Designing a minibinder against a bacterial HEPN domain-containing protein

The binder covers a surface of this HEPN domain-containing protein formed mainly by its first helix, the end of a neighbouring helix and the loop that follows. Hydrophobic side chains lie there among lysines and aspartates.

Target sequence: MAKDLKDILKLWKIKAEHDIKAAEKELFSIDPLTDIVCFHAQQAAEKYLKYFLVSKGEVPSKTHNLKELLIKCISFDEEFKQLDYIIFMTEYAVEMRYPDDFYIPTIKEANEAYKAALNVSKFVLSKISI

Starting binder, 83 residues: QLANVSRSQQLQDLLYLFPSDEDEEDDEEFSQALEEIEADEGESEEERVARLARLFERQMDREYRDSPLGQAALEVYRRIVAQ

In silico complex, binder last:
Amino acid sequence: MAKDLKDILKLWKIKAEHDIKAAEKELFSIDPLTDIVCFHAQQAAEKYLKYFLVSKGEVPSKTHNLKELLIKCISFDEEFKQLDYIIFMTEYAVEMRYPDDFYIPTIKEANEAYKAALNVSKFVLSKISI
Amino acid sequence: QLANVSRSQQLQDLLYLFPSDEDEEDDEEFSQALEEIEADEGESEEERVARLARLFERQMDREYRDSPLGQAALEVYRRIVAQ
């Protein structure tokens, strides 16, 4: 039973890491697709927050809304309030889902999203003991 | 330490790694089925596990079964349902 939860958590972590890698590879490619970078950065942040919630015995909601997820994380650990600045990335999931989305993030925005995702990763991993 | 969770909750946590593609027009049935499982009034644990297992198998058949991550998830899934 505890072993199965640990294996489930490993899978959540792997999926979140894949989104970090996808954002990184695209950001540092020639002529990067900044919308793809931002999408994967948002997905990574979302999955790391869900990873924390699963570790606390919660079933994560299906939401892409980082504010909703963060409110739940804060209820377990108030230090998650320091991540409030990441909420701006919620729009990157929405923008990628609409076929008439004409907003293309700048390179600066893509860098900011990627760095935010890395910070979420480091913060969450510091909260979950191995 | 890590939380101690039921078999049905473990299946839910595993299923949520593999969400439906939201651009699929027929996926309202999957979302509806999941909401009914989450509401879960009057069901036994065995009934909940059986319903979650069917949803998980459907998700694996759609696009995830052949990936390395999908195969790792199937290994965990089989242990959970065998308990």
């Amino acid at each position: 039973m505890a072993k199965d939860l640990k294996d489930i958590l490993k899978l959540w972590k792997i999926k979140a890491e894949h989104d970090i890698k996808a954002a990184e590879k695209e950001l540092f490619s020639i002529d990067p697709l900044t919308d793809i970078v931002c999408f994967h950065a948002q997905q990574a942040a979302e999955k790391y927050l869900k990873y924390f919630l699963v570790s606390k015995g919660e079933v994560p909601s299906k939401t892409h809304n980082l504010k909703e997820l963060l409110i739940k994380c804060i209820s377990f650990d108030e230090e998650f309030k320091q991540l409030d600045y990441i909420i701006f990335m919620t729009e990157y999931a929405v923008e990628m889902r609409y076929p008439d989305d004409f907003y293309i993030p700048t390179i600066k925005e893509a860098n900011e999203a990627y760095k935010a995702a890395l910070n979420v990763s480091k913060f969450v991993l510091s909260k979950i003991s191995i | 330490q890590l939380a101690n969770v039921s078999r049905s909750q473990q299946l839910q946590d595993l299923l949520y790694l593999f969400p439906s593609d939201e651009d699929e027009e027929d996926d309202e049935e999957f979302s509806q089925a999941l909401e009914e499982i989450e509401a879960d009034e009057g069901e036994s644990e065995e009934e909940r596990v059986a319903r979650l297992a069917r949803l998980f198998e459907r998700q694996m058949d759609r696009e995830y079964r052949d990936s390395p991550l999908g195969q790792a998830a199937l290994e965990v899934y089989r242990r959970i349902v065998a308990q």

Every structure and binding effect described here is computed, and none is measured. Each design makes one or more replacements in the incumbent, the best binder so far.

1. Is the Q10L, Q12R, S20E variant a poorer binder than the starting design? No, it is predicted to be a better one. Binder Leu10, in helix 1, gives up glutamine's hydrogen bond to the backbone of target Met1 and nestles against target Met1, Asp4, Leu5 and Ile8, a largely nonpolar patch. Binder Arg12 keeps the contact with target Val59, while Glu20 forms a salt bridge to target Lys47 where serine had no lasting partner. Packing and charge pairing may both help, but their shares cannot be separated. All three replacements carry forward.

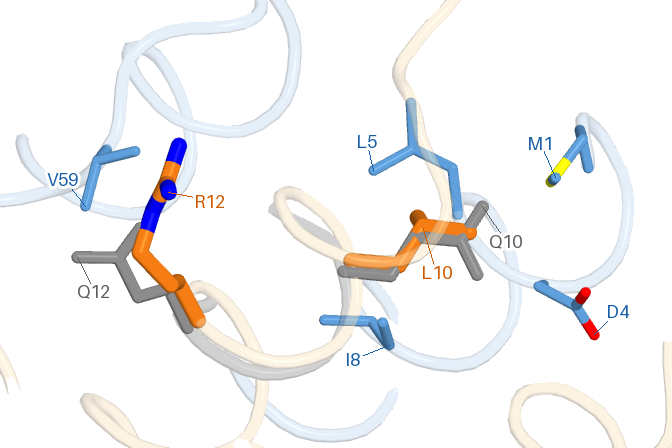
Q10L and Q12R beside target Met1, Asp4, Leu5, Ile8 and Val59, with old side chains gray, new ones orange and target residues blue. Only one of the repeated predictions is pictured each time, with dashes for its possible hydrogen bonds; the discussion ignores those that don't recur across predictions.

2. What does A3P do to the binder's affinity for the target? It raises the predicted affinity. Binder Ala3, in the opening loop, touches target Lys56 and shares a backbone hydrogen bond with target Ser55. Proline loses that bond but rests against target Leu5, Ser55, Lys56 and Gly57. Its ring probably fits this spot more fully and may stiffen the loop. A3P joins the incumbent.

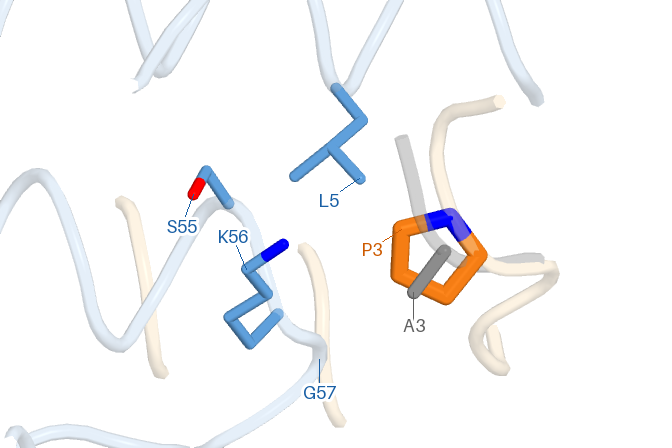
A3P beside target Leu5, Ser55, Lys56 and Gly57.

3. Is the Q9W, F18E, I80N variant worth synthesizing for tighter binding? No, it is predicted to bind far worse. In the incumbent, Gln9 hydrogen-bonds to the backbone of target Gly57 and touches target Val59, Ile80 leans on target Asp4, and Phe18 has no regular target contact. The variant cannot be placed reliably on the target, so its contacts are unknown and no single replacement can be blamed.

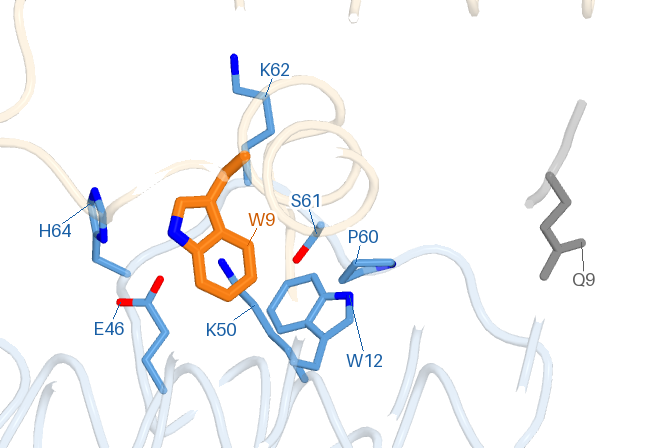
Q9W, with the variant laid onto the earlier design's pose, near target Trp12, Pro60, Ser61 and Lys62.

4. Relative to the incumbent, would D13A with Y16I raise or lower binding? Neither; computed binding stays about the same. Binder Ala13 keeps the backbone hydrogen bond to target Trp12 but loses aspartate's contacts with target Ile8 and Val54. Binder Ile16 touches only target Trp12, whereas tyrosine also reaches target Val59, Pro60 and Lys62. A new contact between binder Phe18 and target Lys15 may offset these losses. The incumbent stays.

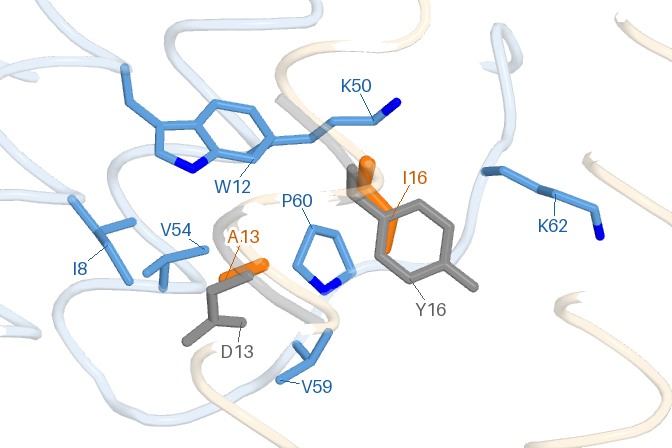
D13A and Y16I among target Ile8, Trp12, Val54, Val59, Pro60 and Lys62.

5. So if I introduce R7W, does binding go down? Yes, it is predicted to drop. Tryptophan lies against target Met1, as arginine does, while binder Ile80 loses its contact with target Asp4. The local contacts do not explain the decline, and Arg7 stays in the binder.

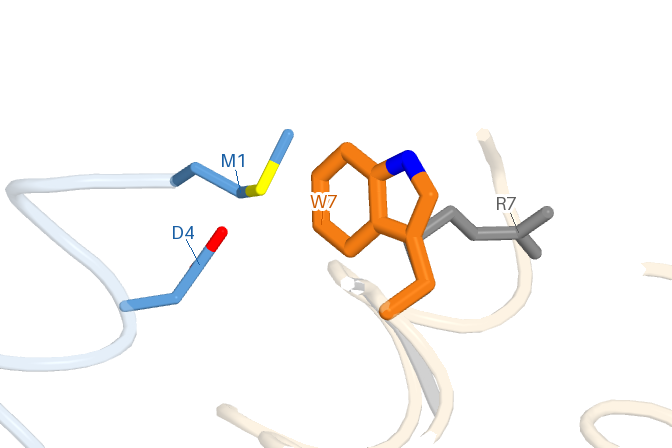
R7W beside target Met1 and Asp4.

6. Is the D13F variant a poorer binder than the incumbent? No, it is modelled as equivalent. Phenylalanine keeps aspartate's contacts and adds target Leu5, Gly57, Glu58 and Val59, but binder Gln9 comes away from that valine. The ring may partly be taking over surface that is already covered. It is not adopted.

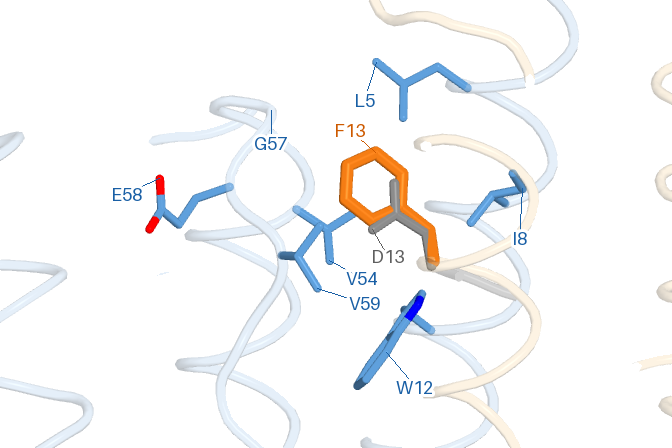
D13F among target Leu5, Ile8, Trp12, Val54, Gly57, Glu58 and Val59.

7. What does R7Y do to affinity? It lowers the computed affinity. Tyrosine still meets target Met1, and binder Tyr64 even gains a hydrogen bond to target Lys15. Since both aromatic replacements fare worse, arginine's charge or flexibility may matter in a way the contacts do not show. The binder keeps Arg7.

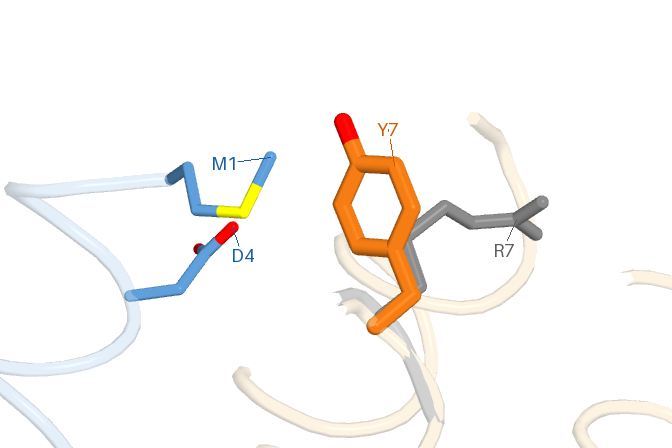
R7Y beside target Met1 and Asp4.

8. Is E22A worth making if my goal is tighter binding? Probably not; predicted binding looks unchanged. Neither glutamate nor alanine at this binder loop position holds a lasting contact with the target, which fits the neutral result. The incumbent stands.

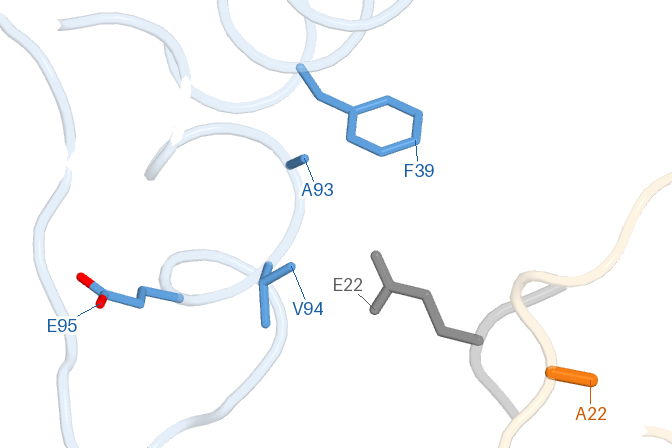
E22A with target Phe39, Ala93, Val94 and Glu95.

9. Would L2E, P3Y and L69N together raise or lower binding? They are expected to lower it greatly. Binder Leu2 lies against target Lys6, Leu9 and Ile130, whereas glutamate only grazes target Ala2. Binder Tyr3 retains target Lys56 and Gly57 but loses Leu5 and Ser55. In binder helix 5, Leu69 covers target Leu11, Ile14 and Lys15, while asparagine merely brushes target Ile14 and His18. Losing nonpolar packing in separate regions is the likely cause, though no replacement is isolated. None is kept.

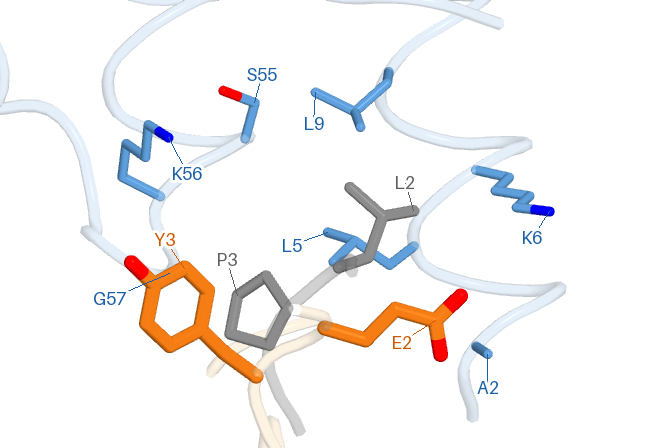
P3Y and L2E near target Ala2, Leu5, Lys6, Leu9, Ser55, Lys56 and Gly57.

10. If I introduce P3T and R7A, does binding go down? Yes, predicted binding falls sharply. Binder Thr3 holds none of proline's contacts, Ala7 scarcely reaches target Met1, and binder Leu2 lets go of target Lys6 and Leu9. This suggests that proline positions the opening loop, although losing arginine may contribute too. The incumbent is unchanged.

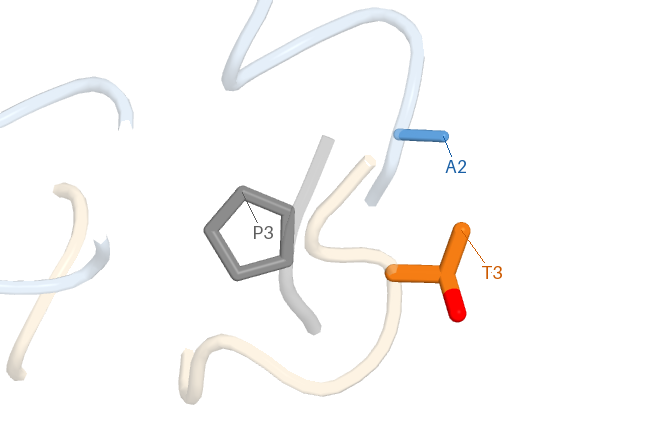
P3T near target Ala2, with the old binder laid onto the new pose.

11. Is the Y16H variant a poorer binder than the incumbent? No, the two are predicted to be equivalent. Histidine keeps tyrosine's contacts with target Trp12, Pro60 and Lys62, loses target Val59 and adds a hydrogen bond to the backbone of target Pro60. That looks like an even trade, and the binder retains Tyr16.

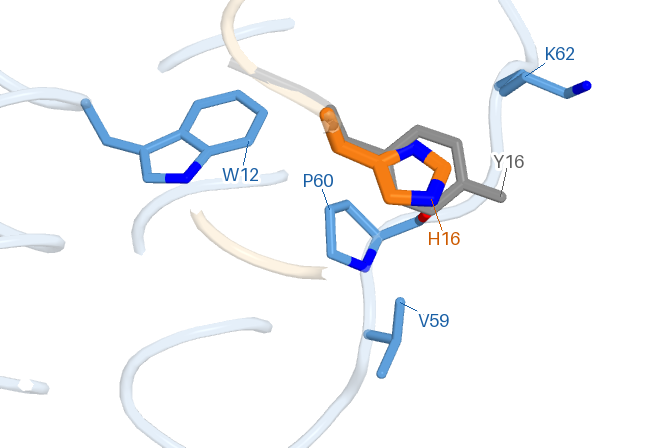
Y16H beside target Trp12, Val59, Pro60 and Lys62.

12. What do E22W and F30W do to affinity? Nothing meaningful; modelled affinity holds steady. Binder Trp22, like the glutamate before it, finds no stable partner. In binder helix 2, Trp30 settles against target Lys62, which phenylalanine only skims, but leaning on a flexible lysine may be worth little. Neither replacement carries forward.

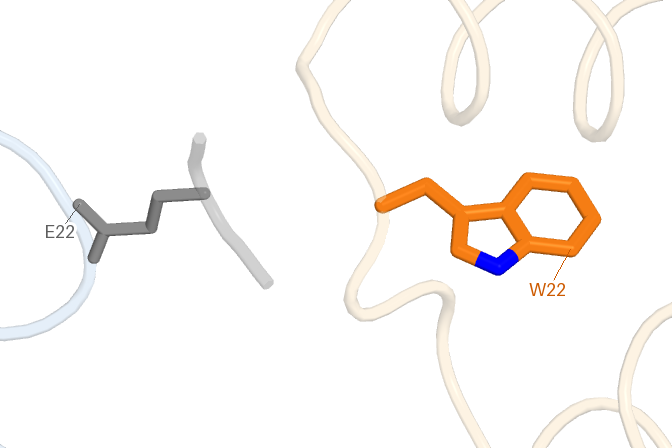
E22W, with the old binder laid onto the new pose and no target residue close enough to draw.

13. Is Q9I worth synthesizing for tighter binding? Probably not; binding is computed to be about the same. Isoleucine keeps the contact with target Val59 but cannot make glutamine's hydrogen bond to the backbone of target Gly57. That bond may be dispensable, or offset by a new salt bridge from binder Glu22 to target Arg97. The binder keeps Gln9.

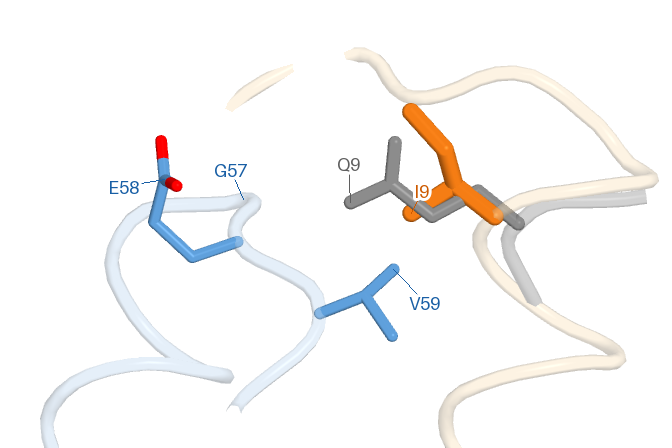
Q9I beside target Gly57, Glu58 and Val59.

14. Relative to the incumbent, would P19I with F30M raise or lower binding? The pair is predicted to raise it. Binder Pro19 and Phe30 only graze target Lys15 and Lys62, respectively, and neither new side chain has a lasting target contact. Instead, salt bridges appear from binder Glu20, Asp23 and Glu35 to target Lys15, Arg97 and Lys62, in that order, while binder Tyr16 leaves target Trp12 and Lys62. The gain is probably indirect, with the loop and helix 2 resettling so that acidic side chains meet basic ones. Both replacements enter the incumbent, their separate effects unknown.

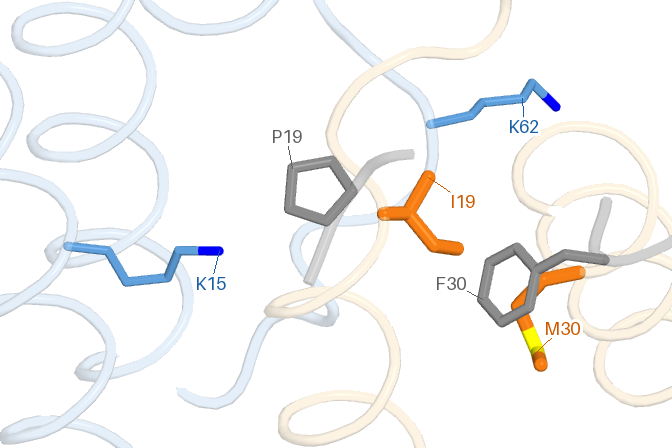
P19I and F30M with target Lys15 and Lys62.

15. So if I introduce D13A, L17A and V76I, does binding go down? Yes, it is expected to drop. Binder Leu17 rests on target Leu11, Trp12 and Lys15 and makes a backbone hydrogen bond to that lysine; alanine touches only the tryptophan. Binder Ala13 loses target Ile8 and Val54, and the salt bridges to target Lys15 and Arg97 from binder Glu20 and Asp23 disappear. Binder Ile76 adds target Asp7 and Leu11 to valine's contact with target Ile8, apparently without making up the difference. The incumbent stays.

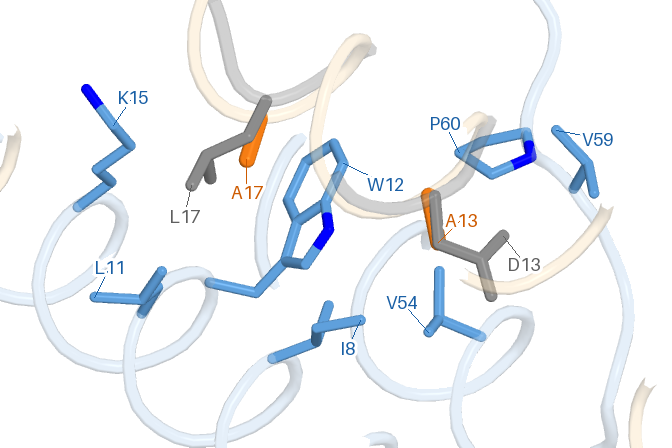
D13A and L17A among target Ile8, Leu11, Trp12, Lys15 and Val54.

16. Is a variant with only D13A and L17A a poorer binder than the incumbent? Yes, it is predicted to be poorer, so the decline does not require V76I. Binder Ala17 again reaches only target Trp12, while Ala13 keeps target Val54 but loses Ile8. Because D13A is tolerated in design 4, L17A is the likelier cause. Neither is kept.

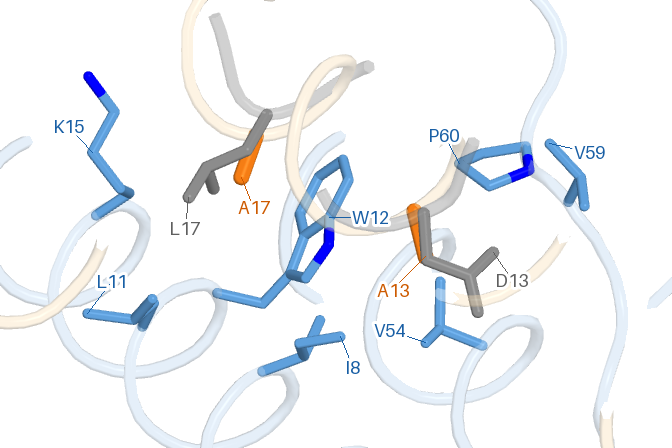
D13A and L17A with target Ile8, Leu11, Trp12, Lys15, Val54, Val59 and Pro60.

17. What does L17G do to affinity? It lowers the modelled affinity. Glycine loses target Leu11 and makes only faint contact with target Trp12 and Lys15. Binder Glu20 shifts from target Lys15 to Lys50, close to the like charge of target Glu46, while binder Asp21 takes over the vacated lysine. This single replacement supports the reading that leucine's nonpolar bulk anchors the end of binder helix 1, though glycine may also loosen the helix. Leucine stays.

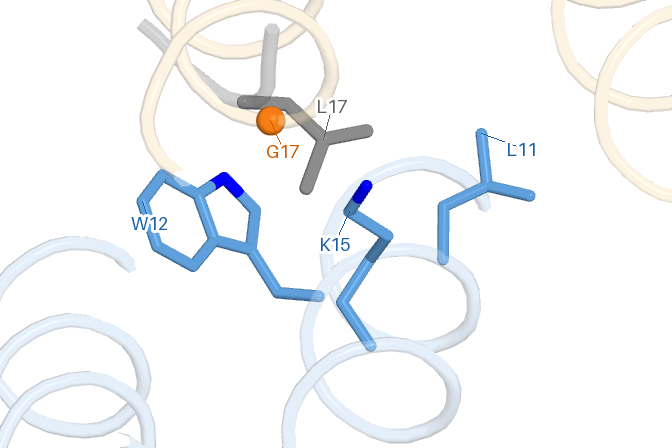
L17G beside target Leu11, Trp12 and Lys15.

18. Is R79F worth making if I want tighter binding? No, it is predicted to bind worse. Binder Arg79, in helix 5, forms salt bridges with target Asp4 and Asp7, despite lying near the positive charge of target Lys3. Phenylalanine simply rests on target Asp4. The lost charge pairing probably outweighs any relief from repulsion, and arginine is retained.

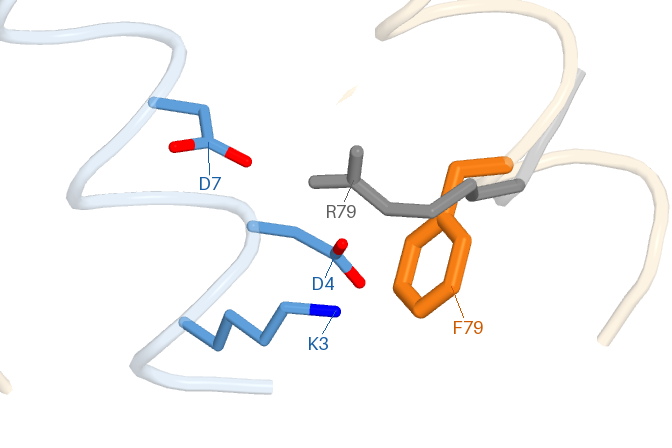
R79F beside target Lys3, Asp4 and Asp7.

19. Would L17A with L34F raise or lower binding? The pair is expected to lower it. Binder Ala17 once more loses target Leu11 and Lys15. Binder Phe34 gains a contact with target Lys62 that leucine lacks in the incumbent, but binder Glu35 loses its salt bridge to the same lysine. The result matches the other designs that shorten binder Leu17, and leaves the separate effect of L34F unknown. Neither carries forward.

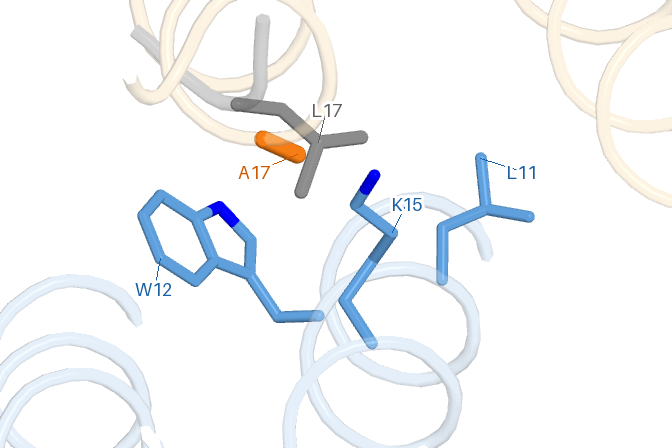
L17A beside target Leu11, Trp12 and Lys15.

The best binder overall is design 14, which carries A3P, Q10L, Q12R, P19I, S20E and F30M. It is predicted to bind far better than the starting design, and its interface is modelled with confidence.

Final sequence: QLPNVSRSQLLRDLLYLFIEDEDEEDDEEMSQALEEIEADEGESEEERVARLARLFERQMDREYRDSPLGQAALEVYRRIVAQ

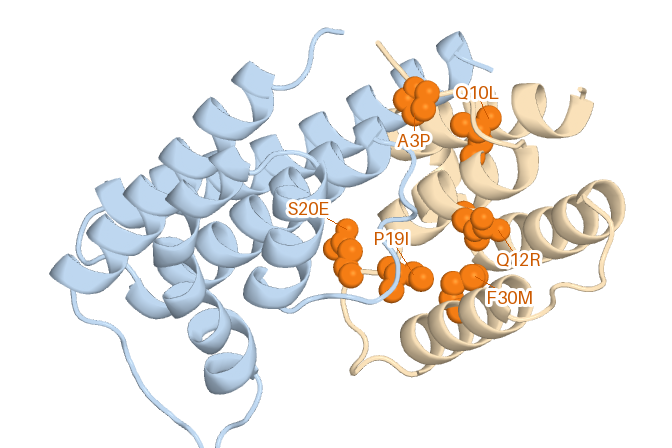
The whole final complex, with the target pale blue, the binder pale orange and side chains that differ from the start as orange spheres.

What does this target want from a binder? The predictions favor nonpolar side chains along the target's first helix. Binder Leu17, against target Leu11, Trp12 and Lys15, has the most support, while the case for binder Leu2, Leu10 and Leu69 rests on combined replacements. Proline is favored at binder position 3, beside target Leu5 and Lys56.

Around this core, the predictions favor complementary charge: binder Arg79 facing target Asp4 and Asp7, and acidic side chains at binder positions 20, 23 and 35 facing target Lys15, Arg97 and Lys62. Binder positions 9, 13, 16 and 22 accept some variation without predicted gain, so extra bulk or contact alone is no guarantee. The changes to avoid in the binder are a small residue at 17, an aromatic at 7 or 79, and combinations that put polar side chains at 2, 3 or 69.